Designing a minibinder against a bacterial PqqD family protein

The target is a bacterial PqqD family protein, with the sequence: MRILKLSDNVSLKQYQEKYMLFDNLNGNIYKLNRLSYEILLLCDGKSTDEDIINNIINNFAVSTEKAAKDFDDIINTLLDKHYVLNII

The starting binder is: MEDFEEELKKFAESIKKAMPQPENNAMTKYTSPSLAKLLKLIRKAVKKEAKGMSEPEAEALKRKYMDRFMEIVFRAFVKVIAENEAKRKNQ

Computed backbone of the complex, before any changes:
């Protein structure tokens, strides 16, 4: 079980139908799909993996399989880059 | 400021030509040497203006400059991406 928090060194931005993660330390810019943007908004330092996945399933028209896959894709990558933190 | 505006124009051109680098199914990295230069310019301006400030004041100034920087960069990025998508639809 993980409790996920977005690092203070990155910023999420949304404008029109575009979603972005910006690395404030290194100046890297990443385009996100909408679902990944929404997943990262839920990384609030209070929610577990399960909490976030359940929220996505309940609030978006996506299958459990797609929600879990998109969650794994974005979260594992960002943990590896230290843009998302496990605070336990 | 003319250095910042000139480098911002170079950033937009570099993103226009950039080869998107998928990290996974959910996110794509865009690489630009101009983005690193823009970040250096902002840090330099903050450092100069923050001379003599307390640590909390300097941190607040840094956050203000970074917020403005991100807004400007984000608007340039969105414009370029929208133009690229329109170009693909017209092919």
């Amino acid at each position: 079980m993980r409790i996920l928090k977005l690092s203070d060194n990155v910023s999420l931005k949304q404008y029109q139908e575009k979603y972005m993660l910006f690395d404030n330390l290194n100046g890297n810019i990443y385009k996100l799909n909408r679902l990944s943007y929404e997943i990262l908004l839920l990384c609030d330092g209070k929610s577990t993996d399960e909490d976030i996945i359940n929220n996505i399933i309940n609030n978006f028209a996506v299958s459990t399989e797609k929600a879990a896959k998109d969650f794994d894709d974005i979260i594992n990558t960002l943990l590896d880059k230290h843009y998302v933190l496990n605070i336990i | 400021m003319e250095d910042f505006e000139e480098e911002l124009k170079k950033f937009a051109e570099s993103i226009k030509k950039a080869m998107p680098q998928p990290e996974n199914n959910a996110m794509t990295k865009y690489t630009s040497p101009s983005l690193a230069k823009l970040l250096k310019l902002i840090r330099k301006a903050v450092k100069k203006e923050a001379k003599g400030m307390s640590e909390p004041e300097a941190e607040a100034l840094k956050r203000k400059y970074m917020d403005r920087f991100m807004e400007i960069v984000f608007r340039a990025f969105v414009k370029v991406i929208a133009e690229n998508e329109a170009k693909r639809k017209n092919q």

Nothing here was tested at the bench: every structure and every effect on binding is a model's prediction.

We begin with E23M/F74Y. The binder's strand residue Glu23 lies against target Tyr30 and pairs with Lys81, while its helical Phe74 rests on target Lys13, Tyr15 and Met20. Consider this pair, which tends to leave predicted binding alone, so the starting design stays. Met23 trades the salt bridge for packing on Lys81, and Tyr74 exchanges Tyr15 for Phe22 and Ile29. Gains and losses may cancel.

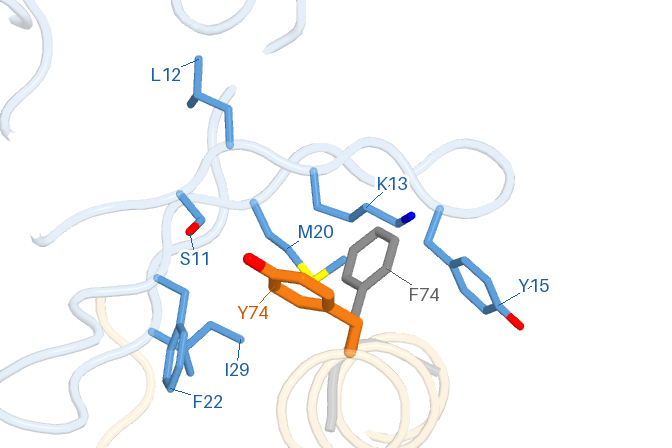
F74Y near target Lys13, Tyr15, Met20 and Phe22, with the old side chain gray, the new one orange and target residues blue. Each close-up shows one of several predicted models, with close polar atoms joined by dashes; a bond that most other predictions lack is treated as absent in the text.

Next is M27R/L39I. Binder Met27 sits on a strand against target Tyr30, Ile74 and Leu78, and Leu39 touches target Asn26. The computed verdict is reduced binding. The binder shifts, Arg27 only grazes target Asp73 and Thr77, and Ile39 moves to target Gly27. A charged side chain probably suits methionine's greasy patch poorly.

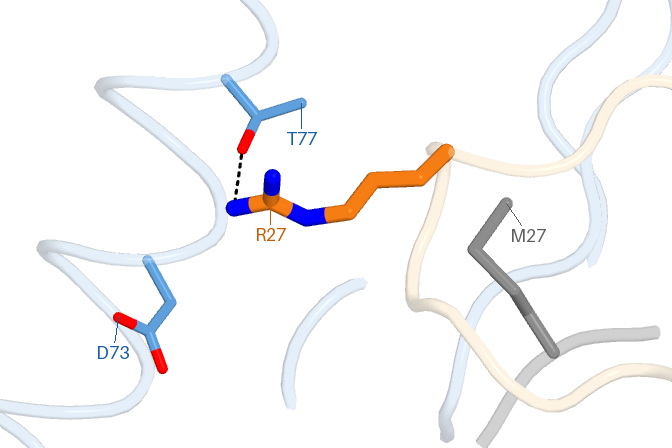
M27R near target Asp73 and Thr77, with the old binder laid onto the new pose.

M27V/L35E changes the same methionine along with helical Leu35, which covers target Phe22, Gly27, Asn28 and Ile29. According to the prediction, these edits make the binder worse at holding the target. Val27 reaches only Tyr30, and Glu35 only Gly27. Valine seems too short and glutamate too polar, though either could dominate.

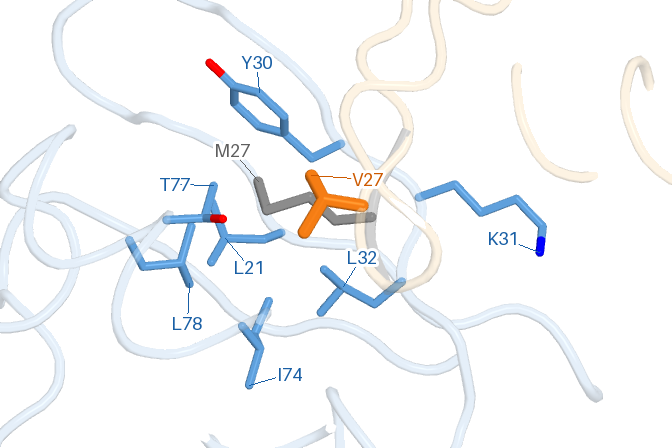
M27V with target Tyr30, Ile74 and Leu78.

In K29F/M66F, the binder's strand residue Lys29 starts against target Asn28 and Tyr30, and its Met66 against target Asn24. Here's my read on the prediction: probably a loss in affinity. Phe29 finds no new partners, and Phe66 hardly reaches Asn24. Rigid rings may fit these spots less well than flexible chains.

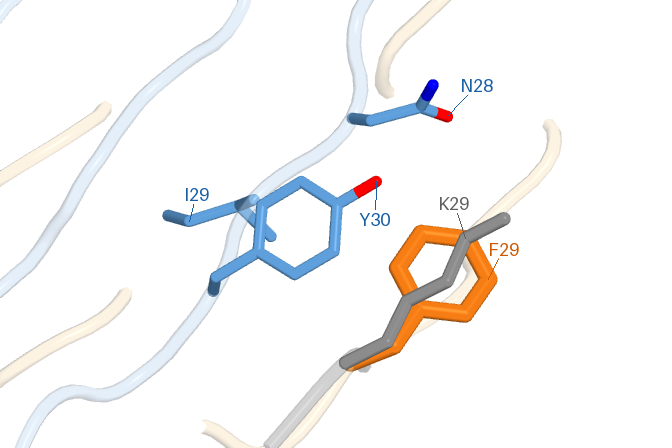
K29F beside target Asn28, Ile29 and Tyr30.

E23R/A26K reverses the charge facing target Lys81 and replaces loop residue Ala26, which touches target Ile74 and bonds to the Asn33 backbone. This combination tends to worsen predicted binding. Lys26 forms salt bridges with target Asp70 and Asp73, but Arg23 leaves Tyr30 and Lys81, perhaps repelled, and binder Asn24 loses its hydrogen bond to target Thr77. New salt bridges need not repay what is lost.

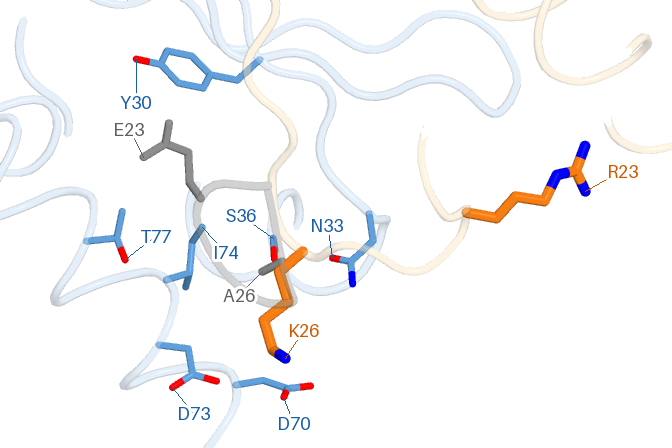
A26K and E23R among target Tyr30, Asp70, Asp73 and Thr77.

A26G/K29E removes the methyl group near target Ile74 and puts an acid where lysine met target Asn28 and Tyr30. The modelled verdict is essentially unchanged binding, and neither edit is kept. Gly26 gives up Ile74 but adds a backbone hydrogen bond to target Ser36, while Glu29 retains only Tyr30. Binder Glu23 swings from Lys81 to target Asn33, in what looks like an even exchange.

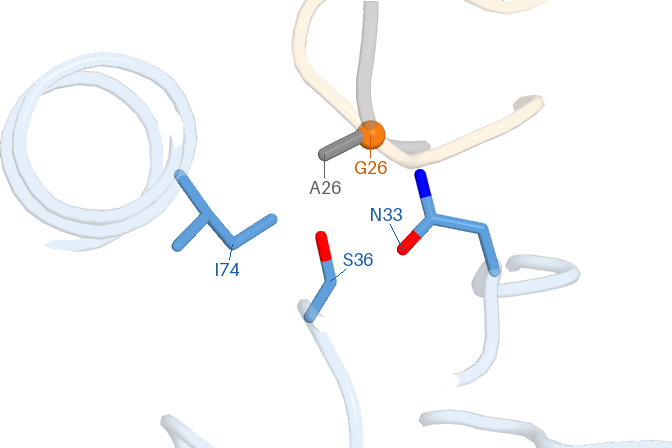
A26G near target Asn33, Ser36 and Ile74.

L35F/F77D enlarges the leucine over target Phe22 and replaces the binder's helical Phe77, which packs on target Ile29. The binder is predicted to hold the target less well. Phe35 keeps the leucine's partners, whereas Asp77 leaves Ile29 and pairs with target Lys18 and Lys31. Binder Glu23 and Asn24 also lose contacts. Nonpolar cover for Ile29 may be worth more than those charge pairs.

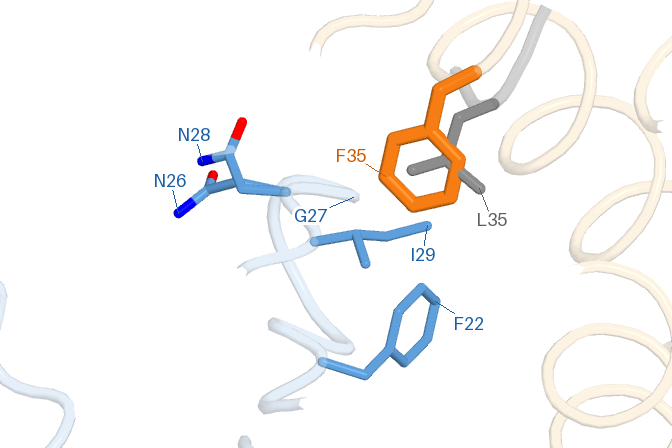
L35F against target Phe22, Gly27, Asn28 and Ile29.

A26G/K29S again removes the alanine by target Ile74, now with serine replacing the lysine by target Asn28 and Tyr30. My read of the model is a probable loss in affinity. Ser29 holds only Tyr30, Gly26 makes no bond to Ser36, and binder Tyr30 comes off target Lys31. Since glutamate fared better alongside the same glycine, position 29 may prefer a longer side chain.

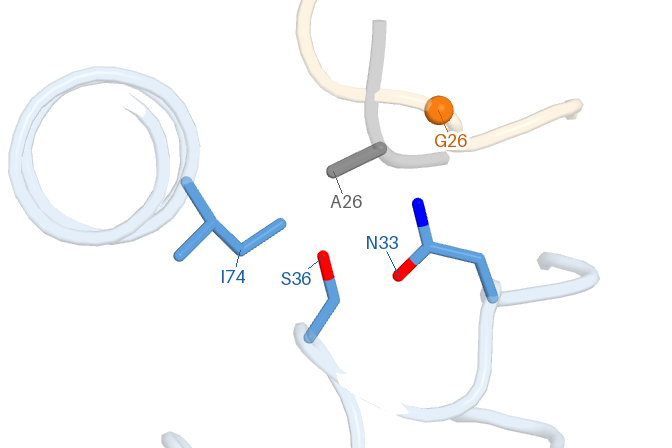
A26G with target Asn33, Ser36 and Ile74.

In D3T/T28Q, Asp3 in the binder's first helix has no steady target contact, and Thr28 pairs its backbone with target Lys31. This variant tends to improve predicted binding and becomes the best design so far. Thr3 stays off the target and Gln28 keeps the backbone bond. Binder Glu23 packs against target Lys81 while Ala26 leaves target Ile74, but these contacts do not clearly explain the gain.

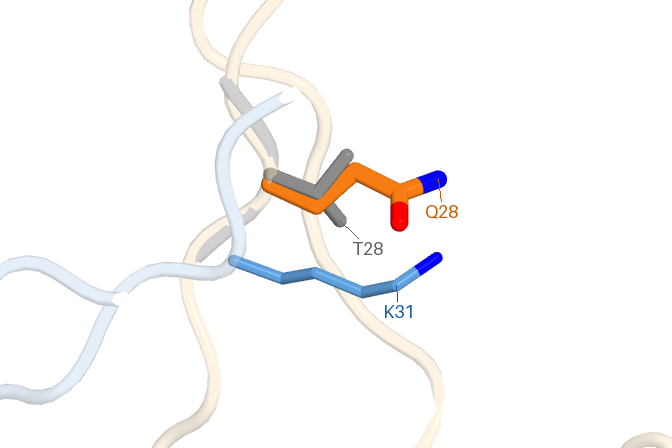
T28Q beside target Lys31.

From this new base, Q28E/I81F changes the glutamine paired with target Lys31 and the helical Ile81, which here just brushes target Lys18 and Lys31. The computed verdict is about the same binding, so neither edit carries forward. Glu28 preserves the backbone bond, and Phe81 packs on target Lys18, Met20 and Lys31. Binder Leu35 and Phe69 lose packing, which may offset that gain.

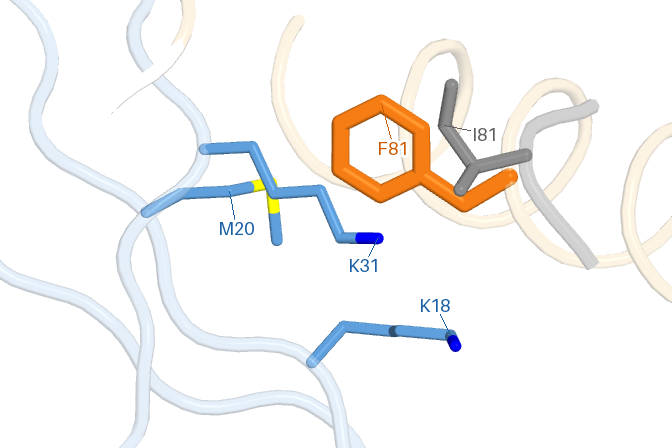
I81F near target Lys18, Met20 and Lys31.

I15L/A26G alters Ile15, a first-helix residue with no steady target contact, and the alanine bonded to target Asn33. According to the prediction, it makes the binder far worse at holding the target. Leu15 makes no contact either, Gly26 loses the Asn33 bond, and binder Asn24 no longer bonds to target Asp73. Leucine might disturb the binder's own fold, but the contacts leave so large a drop unexplained.

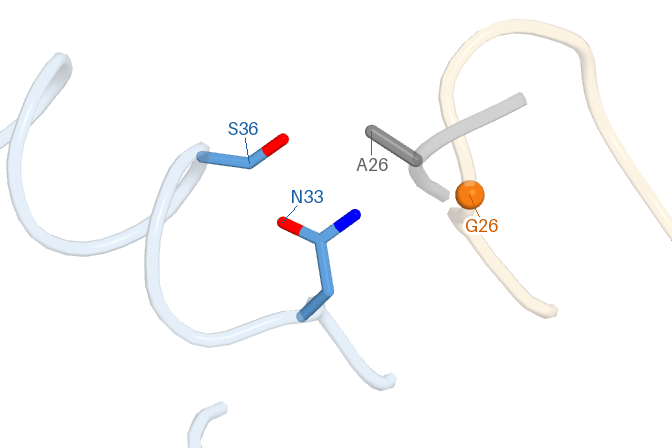
A26G beside target Asn33 and Ser36.

A26G/M70V makes the same loop edit and shortens the binder's helical Met70, which lies on target Ser11 and Phe22. My read is a probable gain in predicted affinity, making this the best design so far. Val70 keeps both partners and adds target Lys13. Gly26 scarcely touches the target, but its neighbor Asn25 gains target Ser36 and Ile74. Compact valine may fit well here, while the effect of Gly26 seems to depend on its company.

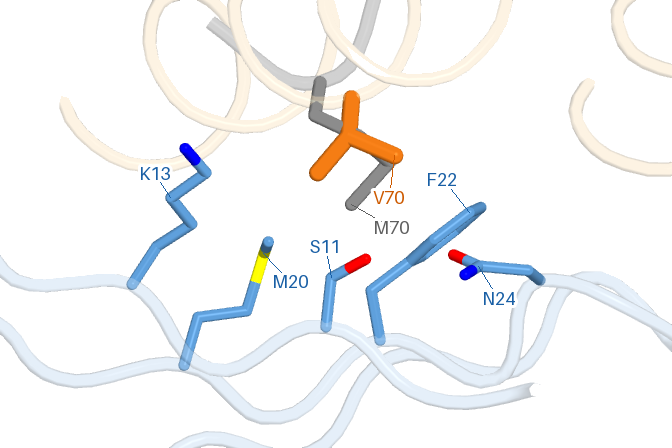
M70V against target Ser11, Lys13 and Phe22.

On that design, Q28R/E71K changes the residue paired with target Lys31 and the helical Glu71, which forms a salt bridge with target Lys13. These edits tend to leave modelled binding alone and are set aside. Arg28 keeps the backbone bond, which plausibly explains why this position accepts either charge. Lys71 has little contact with Lys13, suggesting that the bridge is dispensable.

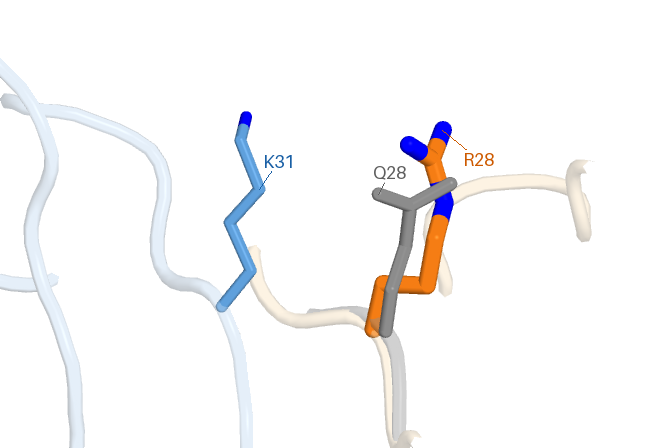
Q28R beside target Lys31.

G26D/M66Y replaces the glycine that skims target Lys31 and Asn33, and the methionine on target Asn24. The predicted verdict is reduced binding. Asp26 hydrogen bonds to Asn33 but sits near target Asp70 and Asp73, where repulsion is likely. Tyr66, like phenylalanine earlier, makes little contact with Asn24.

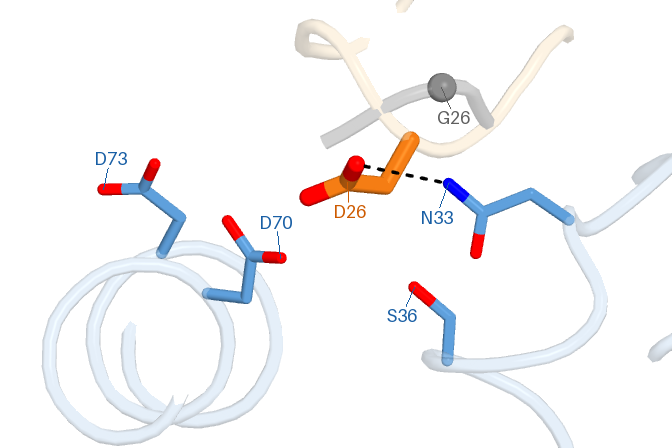
G26D near target Asn33, Ser36, Asp70 and Asp73.

In N24Y/L35I, the binder's strand residue Asn24 begins hydrogen bonded to target Thr77, and Leu35 rests on target Phe22, Gly27 and Ile29. The model makes this binder worse at holding the target. Ile35 keeps the same partners, while Tyr24 merely leans on Thr77. The missing hydrogen bond is a plausible cause, though isoleucine's different shape could contribute.

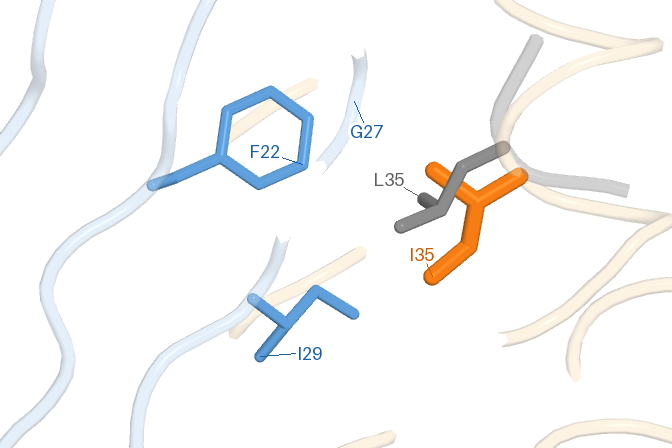
L35I against target Phe22, Gly27 and Ile29.

N25S/E71N shortens loop residue Asn25, which hydrogen bonds to target Asn33, Ser36 and Asp70 and touches Asp73 and Ile74. It also neutralizes the glutamate paired with target Lys13. Here's my read: probably a gain in computed affinity, and this becomes the best design so far. Ser25 hydrogen bonds to Asp73, Asn71 does so to Lys13, and binder Asn24 regains Asp73. A smaller residue may let the loop settle better, though the edits cannot be credited separately.

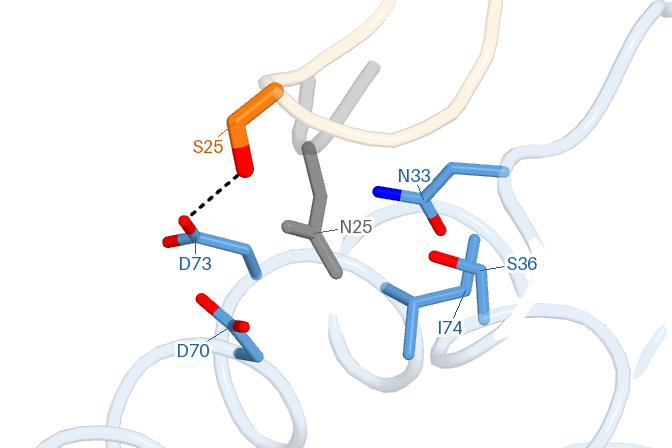
N25S among target Asn33, Ser36, Asp70, Asp73 and Ile74.

L38A/P56G edits the binder's second and third helices, at residues with no steady target contact. Consider this pair, which tends to worsen predicted binding and is dropped. Neither replacement reaches the target, and binder Leu39 and Arg43 actually gain packing on it. The contacts offer no explanation, but trimming a leucine and adding a flexible glycine could loosen the fold.

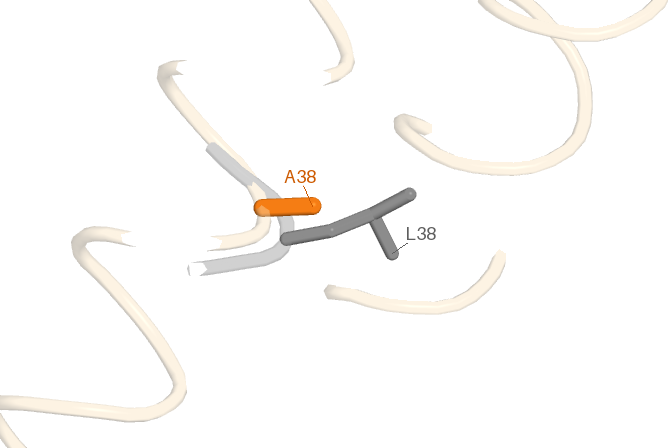
L38A, with no target residue close enough to be drawn.

The best design overall carries D3T/N25S/A26G/T28Q/M70V/E71N. It is predicted to bind far better than the start, with a confidently modelled interface, and its sequence is: METFEEELKKFAESIKKAMPQPENSGMQKYTSPSLAKLLKLIRKAVKKEAKGMSEPEAEALKRKYMDRFVNIVFRAFVKVIAENEAKRKNQ

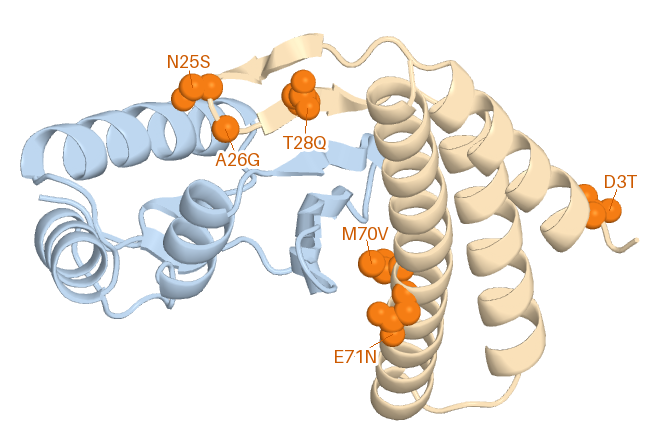
The final complex, with the target pale blue, the binder pale orange and the side chains that differ from the start as orange spheres.

What does this target want? The predictions favor a binder whose backbone at positions 26, 28 and 30 pairs with target Asn33, Lys31 and Ile29, with considerable side-chain freedom at 28. They favor a long nonpolar Met27 against target Tyr30, Ile74 and Leu78, and further nonpolar cover from Leu35, Val70, Phe74 and Phe77 across target Phe22, Met20 and Ile29.

Around that core, they favor Asn24 and a small polar Ser25 facing target Thr77 and Asp73, a small residue at 26, and flexible chains at 29 and 66. Binder Glu23 and Glu85 complement target lysines, while neutral Asn71 suffices for target Lys13.

The models caution against charges at binder positions 27, 35 and 77, an acid at 26, arginine at 23, rings at 24 and 66, and casual changes to helical residues away from the interface. Because the edits came in pairs, these preferences for individual positions remain inferences.